A phenylalanine on a loop of mouse prostate and testis expressed protein 3 lies at the center of this site, flanked by basic residues and by strands bearing aromatic and aliphatic side chains. The binder is an antibody Fv, numbered sequentially along each chain. Every structure and outcome here is computed, and none has been tested at the bench.

Target: LKCVTCHLRTQSDHCRRGFGVCLAQKHEICMSLRIYFSGSLQLSYMVCQRFCKNLTYIFNNRTYTHKCCNSDFCNFRL

Starting design: VH: QVQLVQSGAEVKKPGASVKVSCKASGYTFTDSEMHWVRQAPGQGLEWMGYIDTDDGDTKYNEKFRGKATMTSDTSASTAYMELSSLRSDDTAVYYCARIPFDEYGELYWGQGTTVTVSS VL: DIVMTQSPSTLSASVGDRVTITCKASQDIIINLAWYQQKPGKAPKLLISDAIRLQSGVPSRFSGSGSGTEFTLTISSLQPDDFATYFCQQKYSSSLTFGQGTKLEIK

Folding the sequences together gives this model.
């Protein structure tokens, strides 16, 4: 399983740090974390994530959405 | 409820061995890793390694390779950690702690087992 | 190994104070950080997951922040029950590491 990596993406269309590909290791799948403020995407992260689970929660008026998927590069479009 | 119950305190002499057990309940034992962490008196937490309770794979902190042996018994929902050739500096509290396969790598701890090594 | 460095090692504060504990990672761990509370003679208790996600049953005066290499744990109004040692733990690698701990002493 191949996943996109991005250690920091802001409101722009491009990854600012850590753009690349990772090979999922044991118990890893692709993950995308998106952080919204007032419905607007502020930050996102993409990684091979150990023990991933879909989560949505609110903290300090921001919405955090974790999405897990298990096909090649699936986390790029989450 | 999820519980990790460890075996009782042990007092050992140098050169002996000890086997600490960690009995799990309230979750599917094979859906997790079982980690072992030591805390020497007045010290911080030191990761020793884990056993994958699904397939029995282990990973050790190199400091503890050959010193610690981690095993599990899925029929008893119990993990074990054995320390060999005990020395006085092995005196510590030993914790088991689980990581569920869907909890992002956070540790959920047993109560600890005090092992005292003295001549 | 990923080295986790906590500061301060000991913190003295009064009930009602706002306190902040810092944890620094030797490499970018994104948000793969957990915070634990440990009271004397007890096992550590998970407070915060993924840098900011408060665990169920943990009082709302606890909060986490940070990403990348710098993280903070904040107690907004210190209570007597908050006397404990606090540890950060990185979960980016399967080889886990802990900060050295911060002992919070309440006057």
């Amino acid at each position: 399983l191949k996943c996109v990596t991005c250690h920091l993406r802001t409101q722009s269309d491009h990854c600012r740090r850590g753009f690349g590909v990772c090979l999922a290791q044991k118990h890893e799948i692709c993950m995308s974390l998106r952080i919204y403020f007032s419905g607007s995407l502020q930050l996102s992260y993409m990684v091979c994530q150990r023990f991933c689970k879909n989560l949505t929660y609110i903290f300090n008026n921001r919405t955090y959405t974790h999405k897990c998927c298990n096909s090649d590069f699936c986390n790029f479009r989450l | 409820q999820v519980q990790l119950v460890q075996s009782g305190a042990e007092v050992k002499k140098p050169g002996a061995s000890v086997k600490v057990s960690c009995k799990a309940s309230g979750y599917t034992f094979t859906d997790s890793e079982m980690h072992w962490v030591r805390q020497a008196p007045g010290q911080g937490l030191e990761w020793m390694g884990y056993i994958d309770t699904d397939d029995g794979d282990t990973k050790y902190n190199e400091k503890f390779r050959g010193k610690a042996t981690m095993t599990s018994d899925t029929s008893a929902s119990t993990a074990y950690m054995e320390l060999s050739s005990l020395r006085s500096d092995d005196t510590a509290v030993y914790y088991c702690a689980r990581i569920p396969f869907d909890e992002y790598g956070e540790l959920y701890w047993g109560q600890g087992t005090t092992v005292t090594v003295s001549s | 190994d990923i080295v986790m460095t906590q500061s301060p090692s000991t913190l003295s504060a009064s009930v009602g104070d706002r306190v902040t504990i810092t944890c620094k990672a030797s490499q970018d761990i994104i948000i793969n950080l957990a915070w634990y509370q440990q009271k004397p003679g007890k096992a550590p208790k998970l407070l915060i997951s993924d840098a900011i996600r408060l665990q169920s049953g943990v009082p709302s005066r606890f909060s986490g922040s940070g990403s990348g290499t710098e993280f903070t744990l904040t107690i907004s109004s210190l209570q007597p029950d908050d006397f404990a040692t606090y540890f950060c733990q990185q979960k980016y690698s399967s080889s886990l590491t802990f900060g050295q701990g911060t002992k919070l002493e309440i006057k």

In the starting design, the first reference, heavy CDR3 surrounds target Phe51, while acidic heavy residues pair with target Lys26 and Arg50. The light chain covers the strands. Each mutant is made from the reference, the best design so far.

Mutant 1, with leucine in place of heavy Pro100 and tryptophan in place of heavy Gly105, is predicted to bind far worse. Both original CDR3 residues only graze target Phe51, and the mutant cannot be placed reliably. The loop may lack room for tryptophan or need glycine's flexibility.

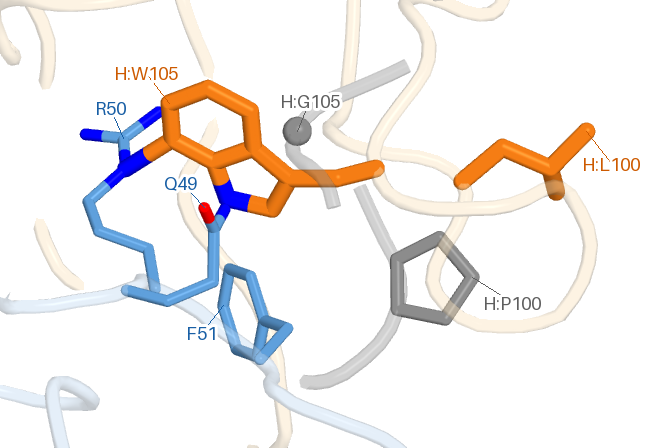
Heavy Leu100 and Trp105 near target Gln49, Arg50 and Phe51, with old side chains gray, new ones orange and target residues blue. Dashes in these pictures mark polar contacts in a single prediction; the description keeps to bonds found in a majority of the models.

Mutant 2 has alanine in place of heavy Thr53 and arginine in place of heavy Tyr104, and computed binding goes up. Heavy position 53 makes no lasting contact either way. The tyrosine lies against target Gln49, Cys52, Lys53 and His66; arginine rests on target Leu55 and His66 and hydrogen-bonds to the Phe51 backbone. A long, flexible donor may suit that backbone, though neither substitution is tested alone. Both enter the reference.

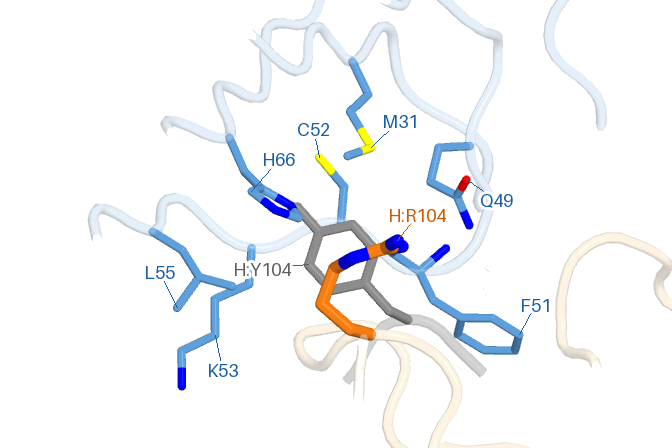
Arginine in place of heavy Tyr104, near target Phe51, Leu55 and His66.

With histidine in place of heavy Pro100 and threonine in place of heavy Phe101, mutant 3 is predicted to bind worse. Histidine stays marginal, and threonine only brushes target His27 and Phe51, which the phenylalanine covers. Heavy Arg104 also loses its bond to target Phe51, and heavy Asp57 its salt bridge to target Lys26, so the cost may be indirect.

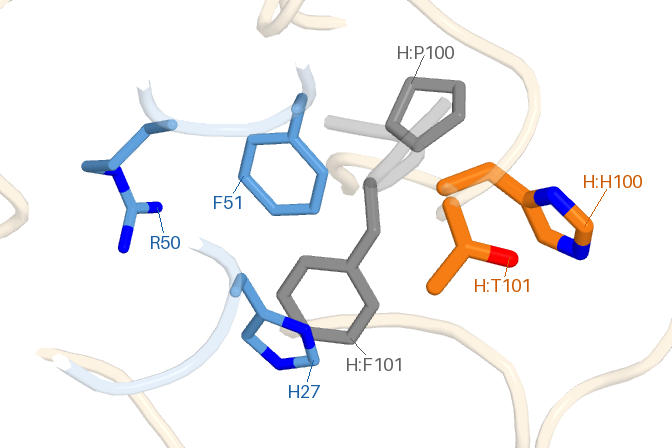
The new heavy His100 and Thr101 beside target His27, Arg50 and Phe51.

Mutant 4 puts tryptophan in place of heavy Glu33 and glutamate in place of heavy Asp57, and computed binding drops steeply. The original acids, in CDR1 and CDR2, form salt bridges with target Arg50 and Lys26 respectively. No dependable pose emerges, plausibly because this charge pairing is disrupted.

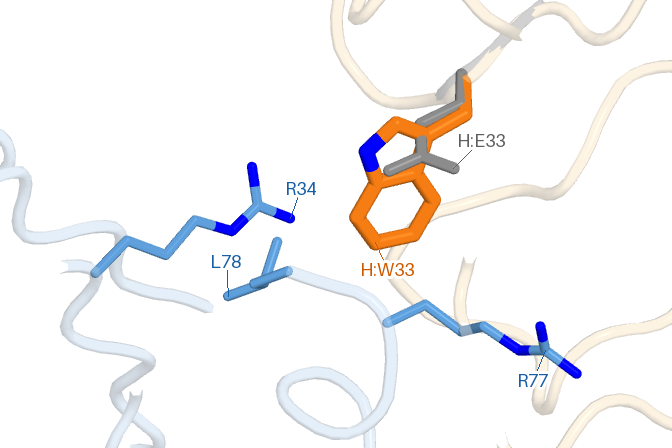
Tryptophan in place of heavy Glu33, the old binder overlaid on the new pose, with target Arg34, Arg77 and Leu78.

Leucine in place of heavy Pro100 and tyrosine in place of heavy Phe101 leave computed binding about level in mutant 5. Tyrosine adds a hydrogen bond to target His27 but stops packing against Phe51, perhaps an even trade. Leucine stays peripheral, and its tolerance here casts suspicion on the tryptophan in mutant 1. The reference stands.

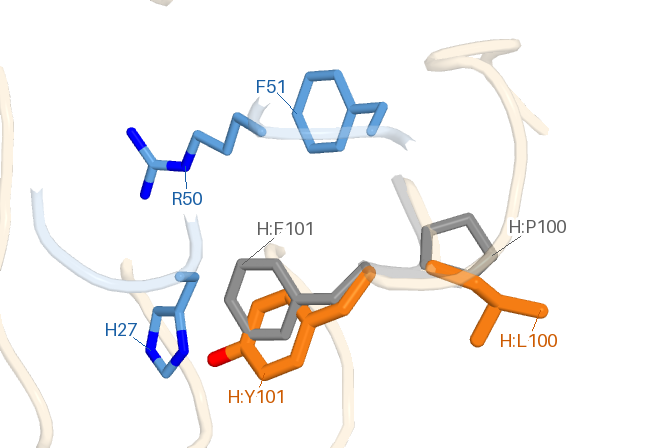
The new heavy Leu100 and Tyr101 beside target His27, Arg50 and Phe51.

Mutant 6, with asparagine in place of heavy Phe101 and leucine in place of light Ile52, is predicted to bind much like the reference. Leucine keeps the light CDR2 contacts with target Tyr57, Phe59 and Tyr64. Asparagine hardly reaches target His27 and Phe51, suggesting the ring it replaces is dispensable. Neither is kept.

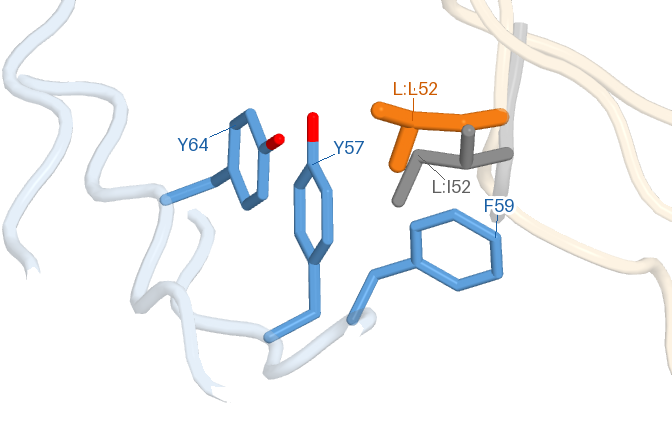
Leucine in place of light Ile52, against target Tyr57, Phe59 and Tyr64.

In mutant 7, histidine in place of heavy Asp54 and glutamine in place of light Ser94 make little difference to computed binding. They turn glancing contacts with target His27 and Arg50, respectively, into packing. Heavy Asp52 loses its salt bridge to target Lys26, which may cancel any gain, and the reference stays.

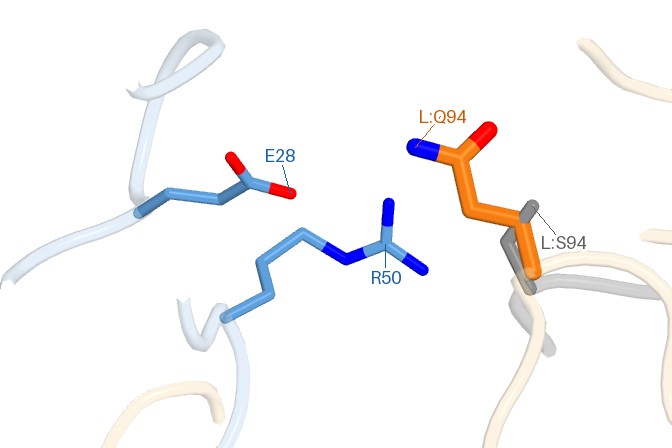
Glutamine in place of light Ser94, near target Glu28 and Arg50.

Mutant 8 carries histidine in place of heavy Asp52 and tryptophan in place of heavy Arg104, and is predicted to bind far worse. The aspartate pairs with target Lys26 and hydrogen-bonds to His27, while the arginine holds the target Phe51 backbone. Removing these polar anchors together may explain why no convincing pose remains.

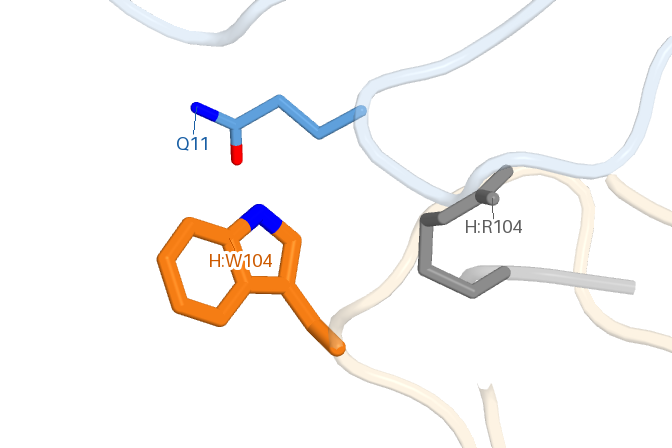
Tryptophan in place of heavy Arg104, the old binder overlaid on the new pose, with target Gln11.

With leucine in place of heavy Pro100 and valine in place of light Ile52, computed binding holds steady in mutant 9. Leucine, like proline, only skims target Phe51. The shorter valine gives up target Tyr57 but keeps Phe59 and Tyr64, which seems sufficient. The reference is unchanged.

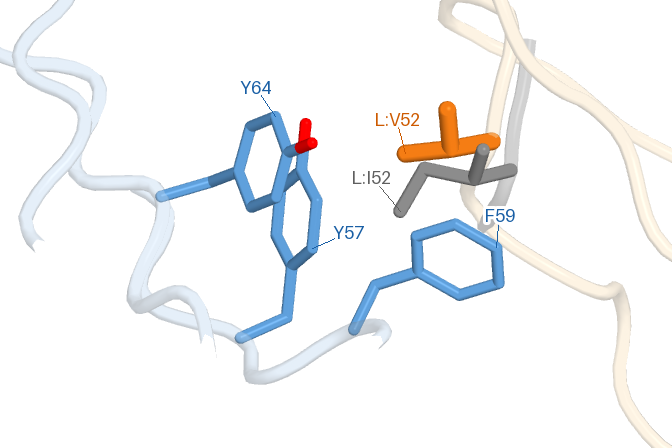
Valine in place of light Ile52, near target Tyr57, Phe59 and Tyr64.

Mutant 10 has isoleucine in place of heavy Glu103 and phenylalanine in place of light Asn32, and computed binding goes down. Phenylalanine reaches target Met31, where the reference asparagine has no stable partner. Isoleucine, however, forfeits a salt bridge to target Lys53 and a backbone bond to Cys52, and heavy Arg104 leaves target Leu55 and His66. These losses appear to outweigh the new packing.

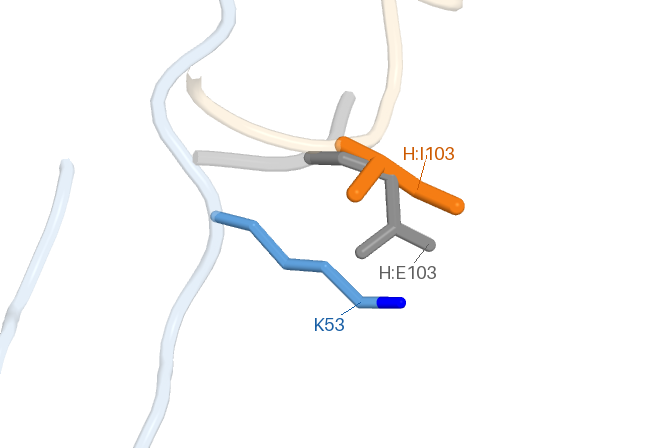
Isoleucine in place of heavy Glu103, beside target Lys53.

Mutant 11, with tyrosine in place of heavy Arg104 and alanine in place of heavy Gly105, is predicted to bind worse. Tyrosine recovers its broad network around target Gln49, Lys53 and His66, and alanine presses on target Phe51, which glycine only grazes. The richer contacts do not explain the decline.

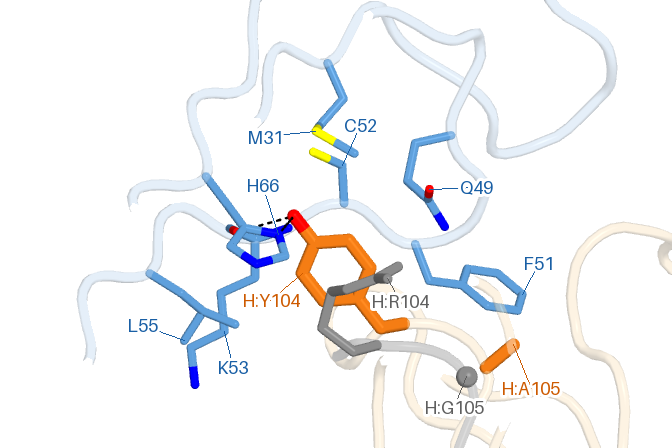
The substituted heavy Tyr104 and Ala105 among target Gln49, Phe51, Lys53 and His66.

Mutant 12 puts lysine in place of heavy Phe101 and valine in place of light Ile52, and computed binding goes up. Lysine keeps the packing on target Phe51, presumably through its hydrocarbon stem, though not on His27. Valine again releases target Tyr57, but now light Arg53 and Leu54 meet target Phe59, and the light Gly64 backbone bonds to target Asn60. The light chain may sit closer. Since valine brings no gain in mutant 9, lysine or the combination may be responsible. Both are carried forward.

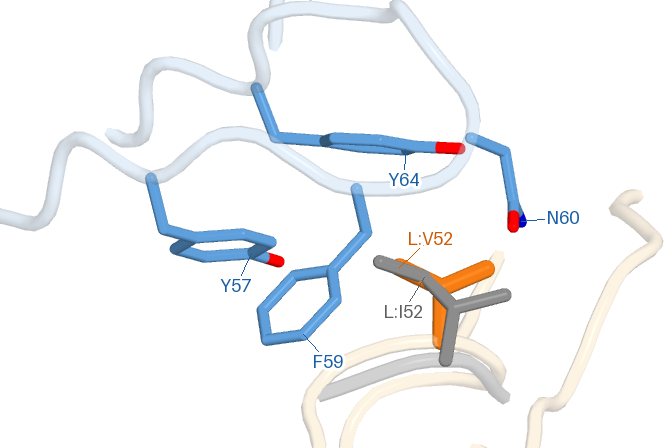
Valine in place of light Ile52, near target Tyr57, Phe59, Asn60 and Tyr64.

Threonine in place of heavy Asp102 and threonine in place of light Ser93 leave computed binding essentially unchanged in mutant 13. The heavy position still only brushes target Lys53, and the light one, previously free, just reaches target Arg50. Both seem peripheral, and neither substitution is kept.

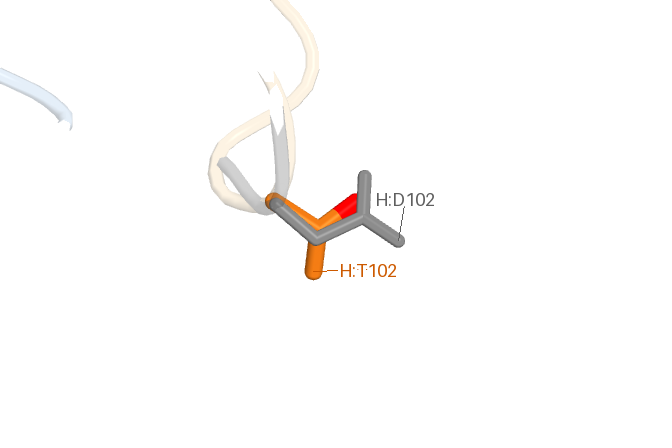
Threonine in place of heavy Asp102, with no target residue near enough to draw.

Mutant 14, with asparagine in place of heavy Arg104 and valine in place of light Ile30, is predicted to bind worse, though with some doubt. Valine preserves the CDR1 packing on target Tyr45 and Val47. Asparagine seems too short to replace arginine, losing the bond to the target Phe51 backbone and the packing on Lys53, Leu55 and His66.

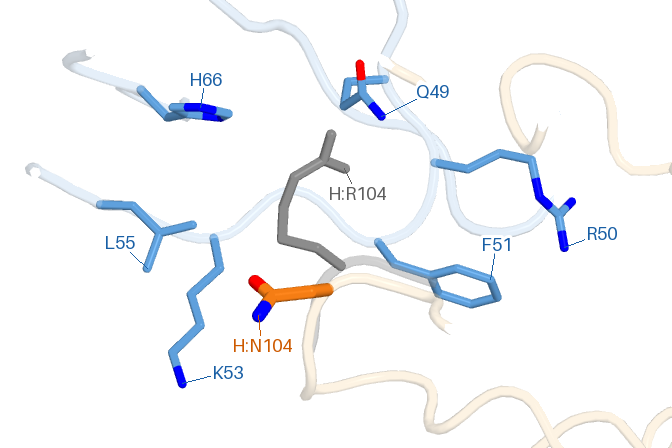
Asparagine in place of heavy Arg104, near target Phe51, Lys53, Leu55 and His66.

With isoleucine in place of heavy Glu103 and leucine in place of light Val52, computed binding goes far down in mutant 15. The pose shifts: isoleucine settles against target Gln49, Lys53 and His66, whereas the glutamate is hardly engaged, and leucine keeps target Phe59 but loses Tyr64. Heavy Ile99 loses its packing on target Phe51 and heavy Arg104 its bond there, suggesting that the new contacts displace more useful ones.

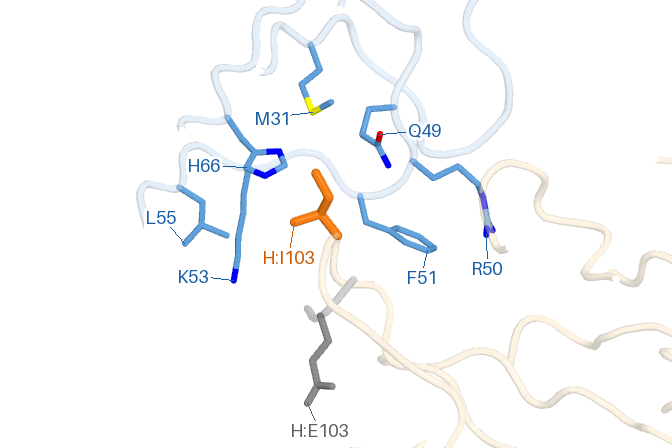
Isoleucine in place of heavy Glu103, the old binder overlaid on the new pose, with target Gln49, Phe51, Lys53 and His66.

Mutant 16 has serine in place of heavy Asp102 and valine in place of light Ile30, and is predicted to bind slightly better. Serine stays at the fringe of target Lys53, and valine keeps target Tyr45 and Val47. The light Gly68 backbone gains a hydrogen bond to target Tyr45, possibly offsetting the contact heavy Arg104 loses with target His66. Both substitutions join the reference.

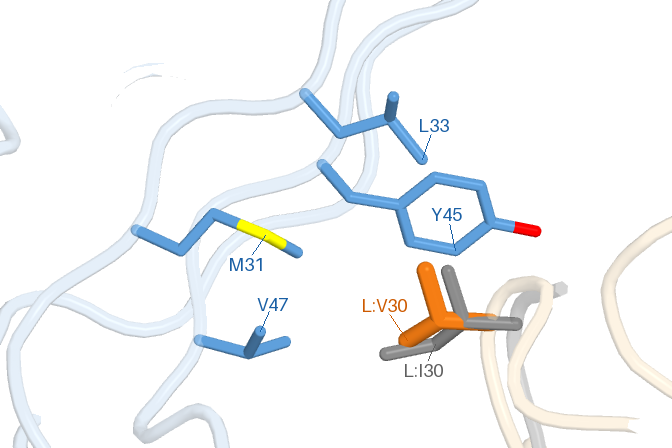
Valine in place of light Ile30, near target Met31, Leu33, Tyr45 and Val47.

Mutant 17 puts leucine in place of light Arg53 and histidine in place of light Ser94, and computed binding goes down. Leucine retains target Tyr57 but not Phe59. Where serine simply rests on target Arg50, histidine also reaches Gln25 and hydrogen-bonds to Glu28 and Arg50. The cost may lie partly in the heavy chain, where Glu33 leaves target Phe51, and Asp52 and Arg104 lose hydrogen bonds to target His27 and the Arg50 backbone.

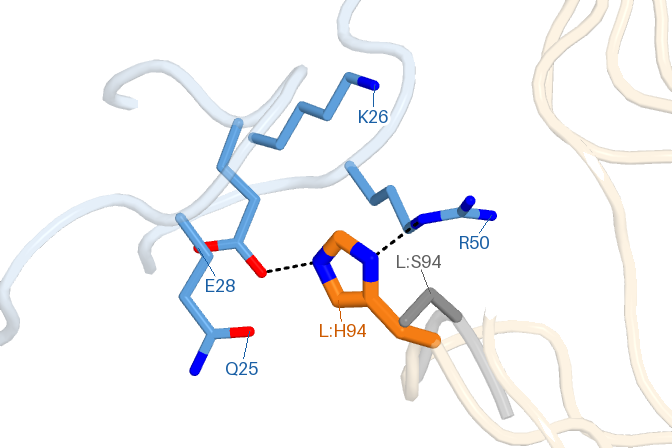
Histidine in place of light Ser94, near target Gln25, Lys26, Glu28 and Arg50.

The best design is mutant 16, predicted to bind far better than the start, with a confidently modelled interface. It carries heavy Ala53, Lys101, Ser102 and Arg104, and light Val30 and Val52.

Final design: VH: QVQLVQSGAEVKKPGASVKVSCKASGYTFTDSEMHWVRQAPGQGLEWMGYIDADDGDTKYNEKFRGKATMTSDTSASTAYMELSSLRSDDTAVYYCARIPKSERGELYWGQGTTVTVSS VL: DIVMTQSPSTLSASVGDRVTITCKASQDIVINLAWYQQKPGKAPKLLISDAVRLQSGVPSRFSGSGSGTEFTLTISSLQPDDFATYFCQQKYSSSLTFGQGTKLEIK

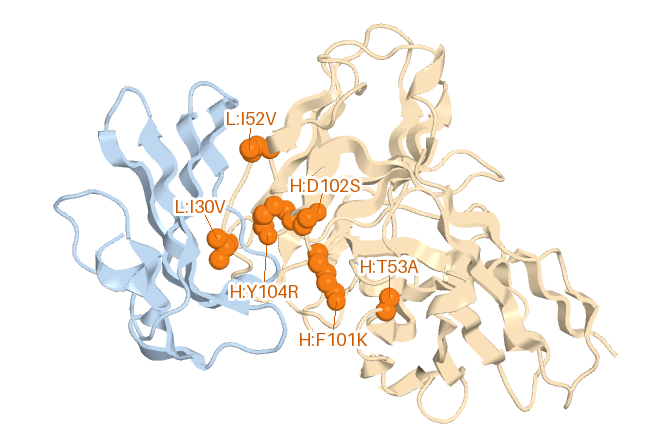
The final complex, target pale blue and binder pale orange, with side chains that differ from the start as orange spheres.

The predictions favor acids facing the target's basic residues: heavy Glu33 for Arg50, and heavy Asp52, Asp55 and Asp57 for Lys26. Around target Phe51 they favor aliphatic packing from heavy Ile99 and Lys101, with a long hydrogen-bond donor, heavy Arg104, reaching the backbone. On the strands, modest hydrophobic side chains suffice: light Val30 on target Tyr45 and Val47, light Ile31 on target Leu33, and light Val52 on target Phe59 and Tyr64, with light Arg53 spanning target Tyr57 and Phe59.

Because substitutions come in pairs, the cautions are inferences. The predictions disfavor rings replacing heavy Glu33 or Asp52, anything larger than glycine at heavy 105, isoleucine at heavy 103, and aromatic or short side chains at heavy 104. Added contacts do not raise computed binding here when they loosen the hold on target Lys26 and the Phe51 backbone.